Q: How does an antibody grip a site where greasy side chains lie among charged ones? On this face of peptide-methionine (R)-S-oxide reductase, leucines, isoleucines and aromatic rings invite burial, while nearby glutamates and lysines need water or polar partners.

Target: MTEREYNVIWEEGTERPGSSPLNEEKRKGKYVTKVCGLEVFSSDTKYESGTGWPSFYEANKENIVLKEDYSWLGIKRIEVESTCGEHLGHLFEDGPEPTGLRYCMNGAALLFVPEE

Starting antibody Fv: VH: EVQLVQSGAEVKKPGSSVKVSCKASGYSIRYSIISWVRQAPGQGLEWMGEISRLLEHTYYAQKFQGRVTITADESTSTAYMELSSLRSEDTAVYYCARSGLTSTALDYWGQGTLVTVSS VL: NFMLTQPHSVSESPGKTVTISCTRSSGSIRANSVQWYQQRPGSAPTTVIYRYDQRPSGVPDRFSGSIDSSSNSASLTISGLKTEDEADYYCQSRDVSLNSTVFGGGTKLTVL

Here is the predicted structure of the unmutated complex.
Amino acid sequence: MTEREYNVIWEEGTERPGSSPLNEEKRKGKYVTKVCGLEVFSSDTKYESGTGWPSFYEANKENIVLKEDYSWLGIKRIEVESTCGEHLGHLFEDGPEPTGLRYCMNGAALLFVPEE
Amino acid sequence: EVQLVQSGAEVKKPGSSVKVSCKASGYSIRYSIISWVRQAPGQGLEWMGEISRLLEHTYYAQKFQGRVTITADESTSTAYMELSSLRSEDTAVYYCARSGLTSTALDYWGQGTLVTVSS
Amino acid sequence: NFMLTQPHSVSESPGKTVTISCTRSSGSIRANSVQWYQQRPGSAPTTVIYRYDQRPSGVPDRFSGSIDSSSNSASLTISGLKTEDEADYYCQSRDVSLNSTVFGGGTKLTVL
Repeated sequence: MTEREYNVIWEEGTERPGSSPLNEEKRKGKYVTKVCGLEVFSSDTKYESGTGWPSFYEANKENIVLKEDYSWLGIKRIEVESTCGEHLGHLFEDGPEPTGLRYCMNGAALLFVPEE
Repeated sequence: EVQLVQSGAEVKKPGSSVKVSCKASGYSIRYSIISWVRQAPGQGLEWMGEISRLLEHTYYAQKFQGRVTITADESTSTAYMELSSLRSEDTAVYYCARSGLTSTALDYWGQGTLVTVSS
Repeated sequence: NFMLTQPHSVSESPGKTVTISCTRSSGSIRANSVQWYQQRPGSAPTTVIYRYDQRPSGVPDRFSGSIDSSSNSASLTISGLKTEDEADYYCQSRDVSLNSTVFGGGTKLTVL
């Protein structure tokens, strides 16, 4: 685990926009968390948000925890963690149908597992 | 259009319970937070608690812990607040109000439900 | 937990400016965003300011919000007062340690 990955996962760091190779990942498959291997997203829910972070409109609810986060200027955001405590990113309400949600993820916290 | 429509006024005896409903239309209650706020005659706003189905939480103000129960039914898009062991001091207008998941502002309010507790 | 303290009442003449304070008793006013609500008699509250200084659509630009870290307070300022501004005003913020929403005690604005 790199220092950057450790910072994101355990210290709630955020990687720079456009820095993750997962931004360009278009294959079918699933996204698992880097440390505990929990399936958190399907490629079917991934979309291009224009933000520079991997983005999904729906998560595997069984494997994530959503927490209130006020660390950014006192403004409410929703932190997304795995059930293992890994920091994954934040949830926003500017996403597409059917959920209207954007799971904005740090690619450093995820591994892509391609479908055959 | 987002609307929150509450159940009608109630008159209750001390020691009983009241359950107020709040039906949401124009959106799914799964993707928001529903708060319950009361206001006694001539008094200020008092937050009682909140529920979010997506965030999987129900929180209560300390003052009401043990007397208030807040629930939600996604299939009917309806939230409920039940207050037990009613006293005359519980006479108030009870509001439901929603916020978005990433907001602490209560941006839509129900019309209010007057609950009168008298012997 | 913390309290939000507002003056009980304020009054001012039409066309003038009024400022309503909201002082947080512990922890920083900047730690959690502050909202302001207007409530006319017999009606549910409506939002006039959110996130310290943002106006919802439809709220006149004579309503503004600000914060002052040195006094640990937020303020609602209403310029060009109109008689229709006569109402009760509440500030509100979040107490994260208790997973709770906190309202100020409310301020009755009278437009003389």

A: It has to cover the nonpolar surface without stranding the polar groups. All structures and binding outcomes here are computed, not measured. Numbering is sequential along each chain, and antibody residues are marked heavy or light. Each trial is compared with the parent sequence, the best design so far.

Q: Light Arg30 in CDR-L1 grazes target Leu73 and Gly74. Will the target be bound less tightly after p.Arg30Gln?

A: No, about equally tightly in the prediction. Glutamine makes the same glancing contacts, so the charge seems to matter little. The parent sequence stays.

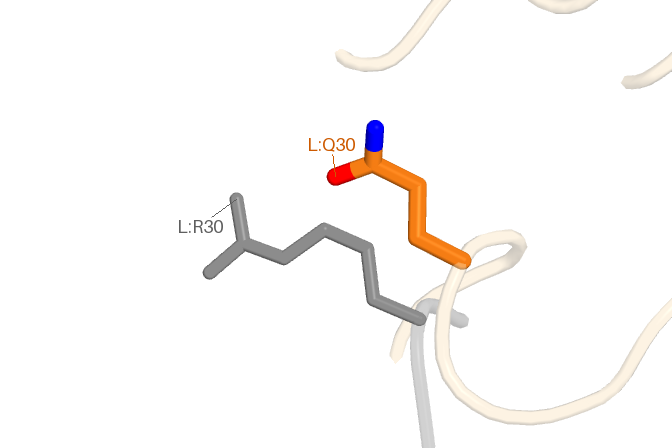
Light p.Arg30Gln, with the old side chain gray and the new orange; target residues, blue in close-ups, are too distant to appear. Here and below, any dashes link polar atoms that lie close in one sampled model; the description keeps to bonds found in a majority of the models.

Q: Light Asn32 brushes target Tyr70 and Gly74. Does p.Asn32Ala weaken binding?

A: No, it strengthens predicted binding and joins the parent sequence. Alanine rests against Tyr70, and light Arg51 gains contact with target Ile75. A small nonpolar side chain may let the light chain settle closer to this target loop.

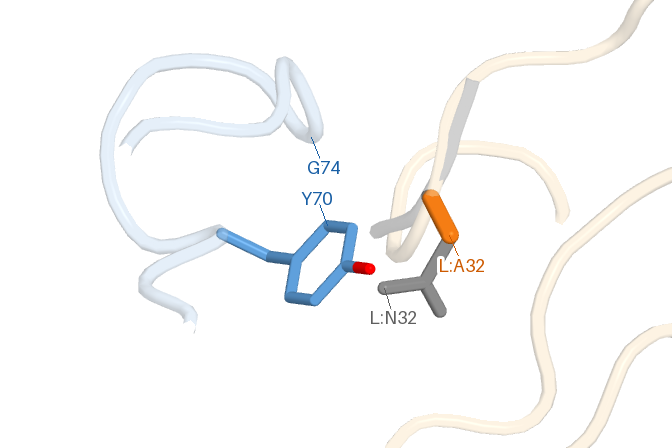
Light p.Asn32Ala beside target Tyr70 and Gly74.

Q: Heavy Thr58 in CDR-H2 has no lasting target contact, and light Ala31 skims target Tyr70 and Gly74. Can heavy p.Thr58Glu with light p.Ala31Ser be regarded as beneficial?

A: No, the pair is predicted to be inconsequential and is left behind. Neither position gains a contact, probably because both lie at the margins of the site.

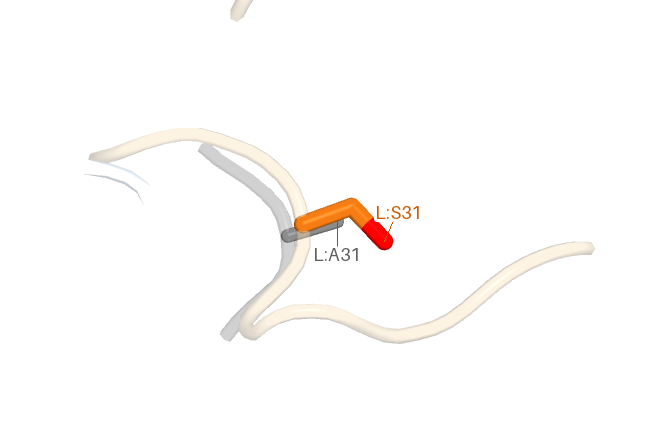
Light p.Ala31Ser, with no target residue near enough to draw.

Q: Heavy Arg30 in CDR-H1 sits near the like charge of target Lys61, and heavy His57 just reaches target Glu68. Will binding be looser after heavy p.Arg30Glu and p.His57Tyr?

A: No, it is modelled as about equally tight, and neither is kept. The glutamate forms a salt bridge with Lys61, and the tyrosine hydrogen-bonds to Glu68. These pairings may only repay the cost of displacing water.

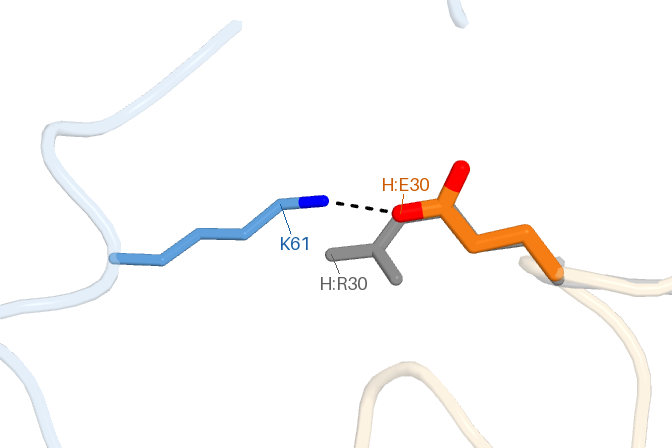
Heavy p.Arg30Glu beside target Lys61.

Q: Does heavy p.His57Ala, removing that histidine's faint touch on target Glu68, weaken binding?

A: No, predicted binding looks unaffected, and the parent sequence stands. Alanine has no stable partner, and heavy Leu55 loses contact with target Ile78. The histidine appears dispensable.

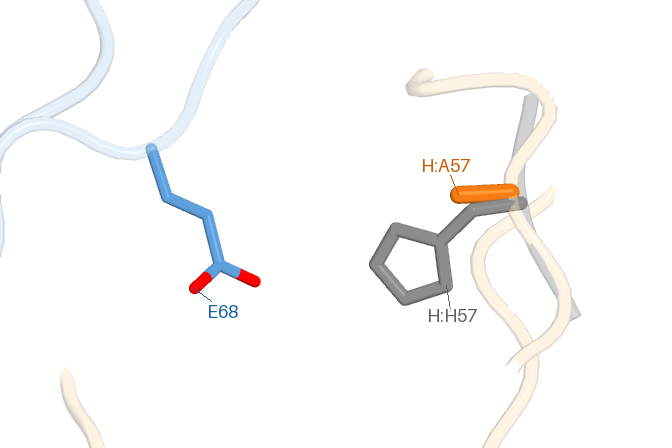
Heavy p.His57Ala near target Glu68.

Q: Heavy Tyr31 lies against target Leu101, and heavy Leu55 against target Leu66 and Ile78. Can heavy p.Tyr31Asn with p.Leu55Tyr be considered beneficial?

A: No, the pair is predicted to be detrimental and is dropped. Asparagine hydrogen-bonds to the backbone of target Thr99 but gives up Leu101. The new tyrosine keeps its predecessor's partners and adds target Glu68, while heavy Thr102 meets Ile78. Lost nonpolar contact at heavy 31 or extra bulk at heavy 55 could be responsible.

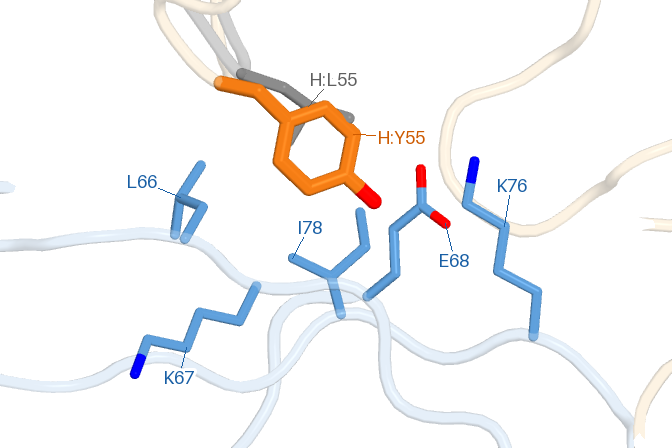
Heavy p.Leu55Tyr among target Leu66, Glu68 and Ile78.

Q: Will the target be held less tightly after heavy p.Tyr31Leu alone replaces the ring lying on target Leu101?

A: No, about equally tightly by computation, so tyrosine stays. Leucine still covers Leu101, which may be enough. Elsewhere, heavy Thr102 gains contact with target Phe92, and heavy Leu54 loses target Leu66.

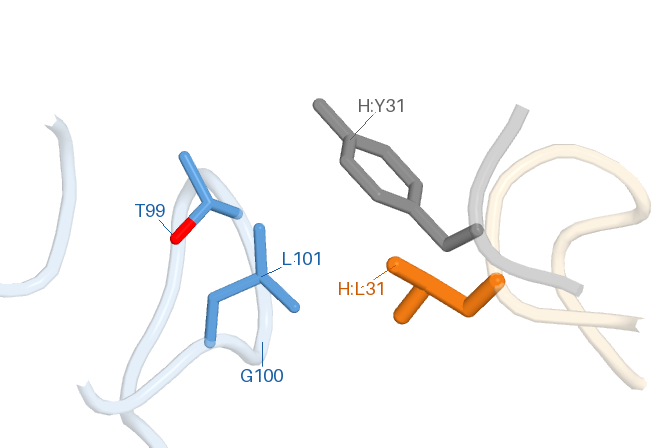
Heavy p.Tyr31Leu beside target Thr99, Gly100 and Leu101.

Q: Heavy Ser103 in CDR-H3 grazes target Lys76, and light Ser33 shares a backbone-to-backbone hydrogen bond with target Gly74. Do heavy p.Ser103Asp and light p.Ser33Thr weaken binding?

A: No, modelled binding looks unaffected, and neither carries forward. Aspartate stays at the fringe of Lys76. Threonine keeps the backbone bond and meets target Ile75, which light Arg51 relinquishes, while light Arg94 hydrogen-bonds to target Tyr70. The gains and loss may cancel.

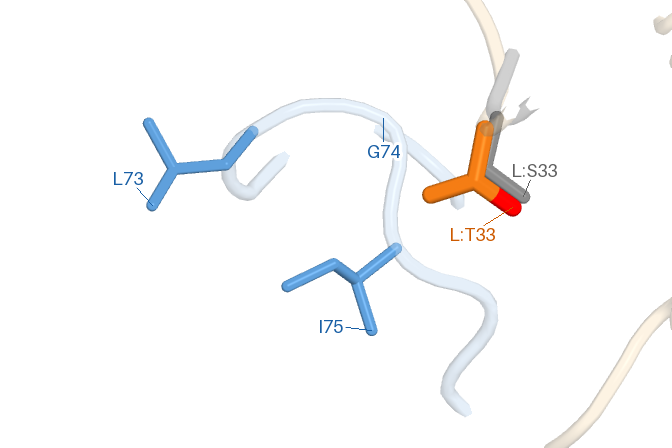
Light p.Ser33Thr beside target Leu73, Gly74 and Ile75.

Q: Heavy Leu101 in CDR-H3 hydrogen-bonds through its backbone to target Lys76 and Glu93, and leans on the latter. Can heavy p.Leu101Trp, with heavy p.Ser103Thr at the edge of Lys76, be regarded as beneficial?

A: No, the pair is strongly detrimental in the prediction and is discarded. Tryptophan touches target Ile78, Glu93 and Leu101, but the backbone bonds at its position vanish, although the new threonine's backbone bonds to Lys76. The large ring plausibly pushes the loop out of position, though its effect is not isolated.

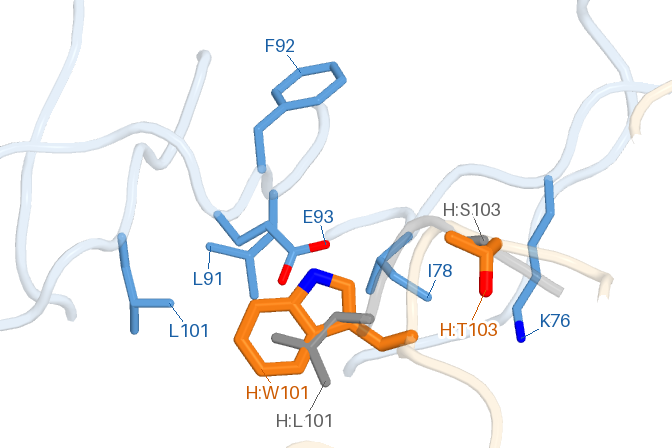
Heavy p.Leu101Trp and p.Ser103Thr among target Lys76, Ile78, Glu93 and Leu101.

Q: Heavy Ile33 skims target Lys76, and heavy Thr102 hydrogen-bonds to target Glu93 through both backbone and side chain. Will the target be bound less tightly after heavy p.Ile33Glu and p.Thr102Tyr?

A: Yes, far less tightly as predicted, so the parent sequence remains. Glutamate forms a salt bridge with Lys76 but approaches the negative target Glu68. Tyrosine lies against target Phe92 and Glu93 and bonds to their backbones, replacing threonine's bonds. Heavy Leu101 loses its bond to Lys76, while light Arg94 gains one to target Tyr70. Charge repulsion, a displaced CDR-H3 or both could explain the result.

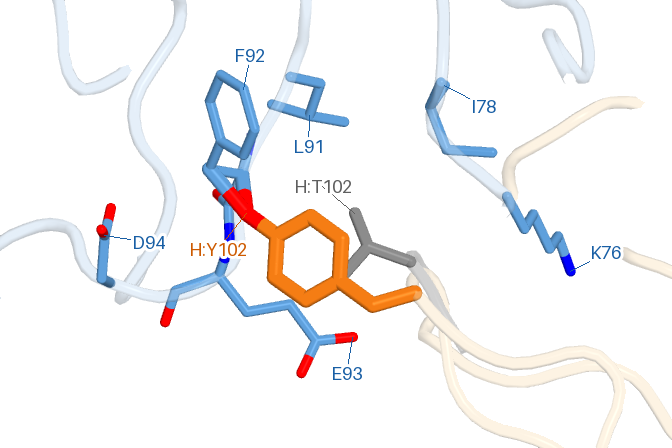
Heavy p.Thr102Tyr among target Lys76, Ile78, Phe92 and Glu93.

Q: Heavy Ile34 has no persistent target contact. Heavy Leu54 in CDR-H2 rests on target Lys61 and Leu66, with its backbone bonded to Lys61. Do heavy p.Ile34Met and p.Leu54Tyr weaken binding?

A: No, they greatly strengthen predicted binding, and both enter the parent sequence. Tyrosine keeps leucine's contacts and extends to target Glu58, Leu101 and Tyr103, hydrogen-bonding to Glu58 and Tyr103. Heavy Glu56 also gains a salt bridge with Lys61. A ring tipped with a hydroxyl suits this mixed patch and is the likelier cause, but methionine, though still off the interface, could contribute indirectly.

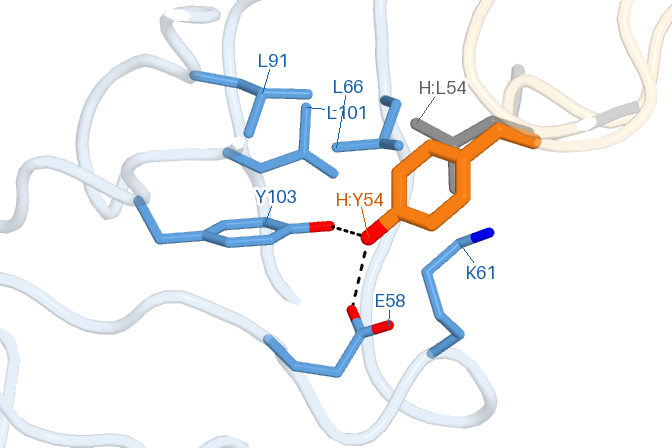
Heavy p.Leu54Tyr among target Glu58, Lys61, Leu66, Leu101 and Tyr103.

Q: Neighbouring heavy Arg53 has no regular partner on the target. Can p.Arg53Leu be counted as beneficial?

A: No, it is computed to be inconsequential and is not retained. Leucine finds no partner either, which probably explains the indifference.

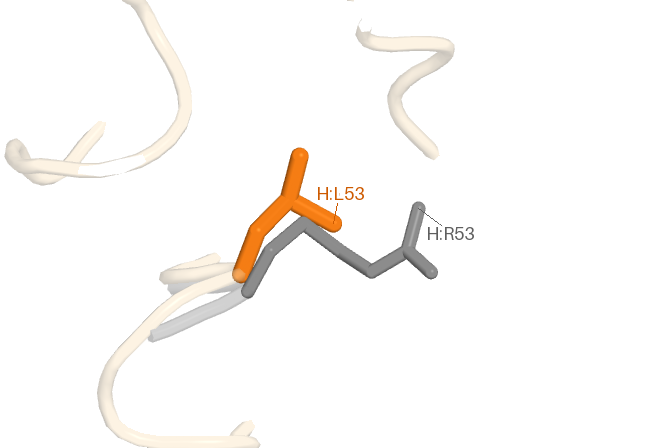
Heavy p.Arg53Leu, with no target residue within drawing range.

Q: Light Arg30 only brushes target Leu73 and Gly74. Will binding be looser after p.Arg30Tyr?

A: No, it is expected to be about equally tight, so arginine stays. The tyrosine's backbone bonds to that of Gly74, and light Tyr52 bonds to the backbone of Leu73. The contacts do not explain why this brings no gain.

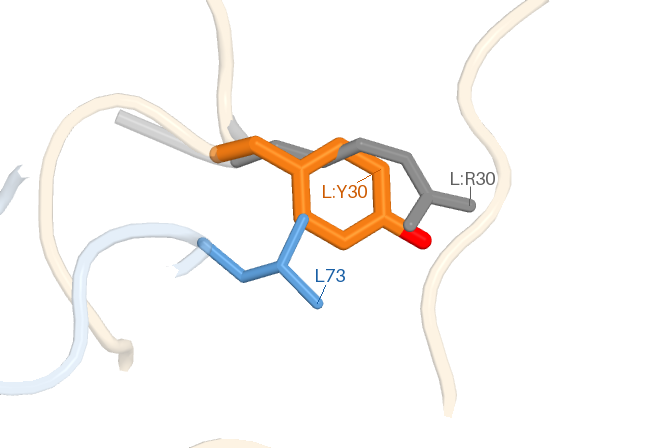
Light p.Arg30Tyr beside target Leu73.

Q: Light Ser33 has that backbone bond to target Gly74. Does p.Ser33Pro weaken binding?

A: Yes, in the prediction it does, and serine is kept. The bond disappears, and proline meets target Tyr70 as light Arg94 loses its packing there. Heavy Ser103 gains a backbone bond to target Lys76. Proline lacks an amide hydrogen and restricts the backbone, so it probably disrupts a pairing that serine and threonine both allow.

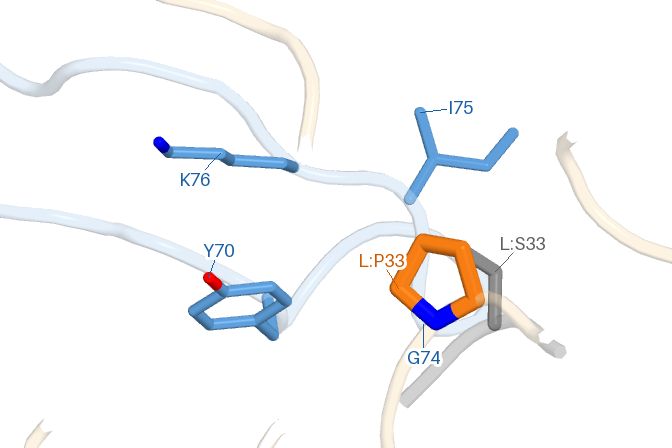
Light p.Ser33Pro among target Tyr70, Gly74, Ile75 and Lys76.

Q: Heavy Tyr31 now covers target Thr99 and Leu101. Light Arg94 in CDR-L3 forms a salt bridge with target Glu68 and lies against target Tyr70. Can heavy p.Tyr31Leu with light p.Arg94Tyr be regarded as beneficial?

A: No, the pair is modelled as inconsequential and is set aside. Leucine keeps only Thr99, and the new tyrosine only Tyr70. Light Ala32 loses Tyr70, while light Tyr52 bonds to the backbone of target Leu73. The salt bridge seems expendable in this setting.

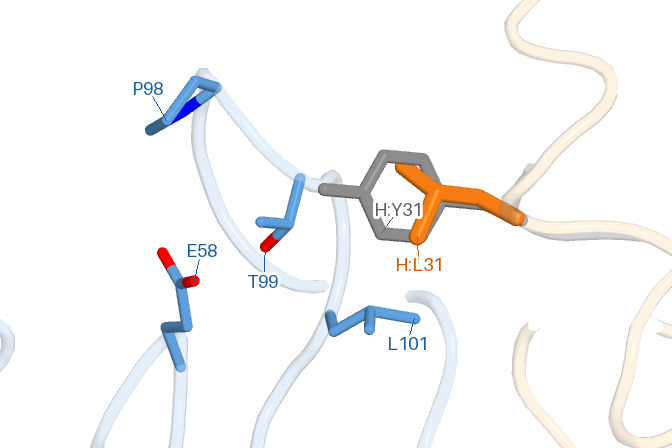
Heavy p.Tyr31Leu near target Glu58, Pro98, Thr99 and Leu101.

Q: Will the target be bound less tightly after heavy p.Tyr31Leu by itself, at the same contact with target Thr99 and Leu101?

A: No, predicted binding is about equally tight, and the parent sequence is unchanged. Leucine again keeps only Thr99, while heavy Arg30 gains a salt bridge with target Glu58 that may offset the loss.

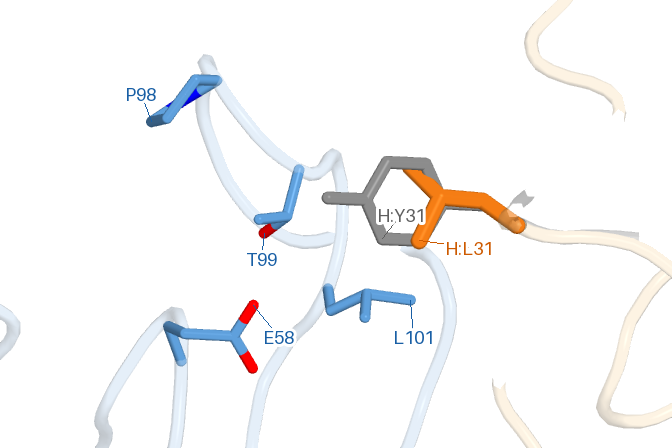
Heavy p.Tyr31Leu as a single mutation, with target Glu58, Pro98, Thr99 and Leu101.

Q: Which design ranks best overall?

A: The one carrying light p.Asn32Ala with heavy p.Ile34Met and p.Leu54Tyr. Its predicted binding is far better than that of the start, and its interface is modelled with confidence.

Its sequence: VH: EVQLVQSGAEVKKPGSSVKVSCKASGYSIRYSIMSWVRQAPGQGLEWMGEISRYLEHTYYAQKFQGRVTITADESTSTAYMELSSLRSEDTAVYYCARSGLTSTALDYWGQGTLVTVSS VL: NFMLTQPHSVSESPGKTVTISCTRSSGSIRAASVQWYQQRPGSAPTTVIYRYDQRPSGVPDRFSGSIDSSSNSASLTISGLKTEDEADYYCQSRDVSLNSTVFGGGTKLTVL

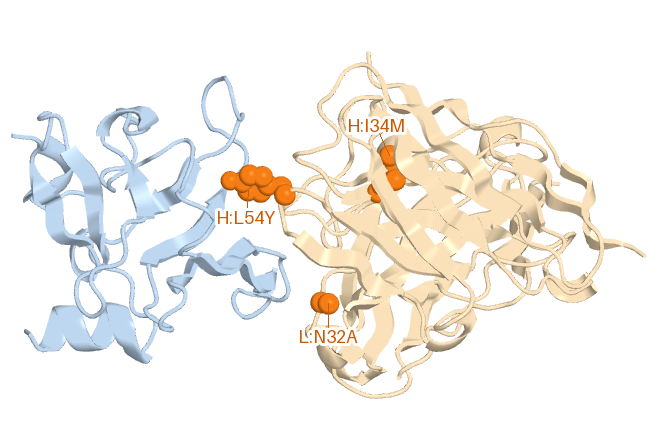
The whole final complex, with the target pale blue, the antibody pale orange and side chains that differ from the start as orange spheres.

Q: What does this target want from a binder?

A: The predictions favor tyrosine at heavy 54, seen together with methionine at heavy 34, covering nonpolar surface while bonding to target Glu58 and Tyr103. Beside it, heavy Leu55 covers target Leu66 and Ile78, and heavy Glu56 pairs with target Lys61. Heavy 31 accepts tyrosine or leucine. In CDR-H3, the moderately sized heavy Leu101 and Thr102 maintain hydrogen bonds to target Lys76 and Glu93. Light 32 does well with a small alanine against target Tyr70, and light 33 with serine or threonine, whose backbone can pair with target Gly74.

The predictions disfavor proline at light 33 and the combinations that put large rings at heavy 55, 101 or 102, although each ring came with another mutation. They show little reward for extra salt bridges or hydrogen bonds around the rim.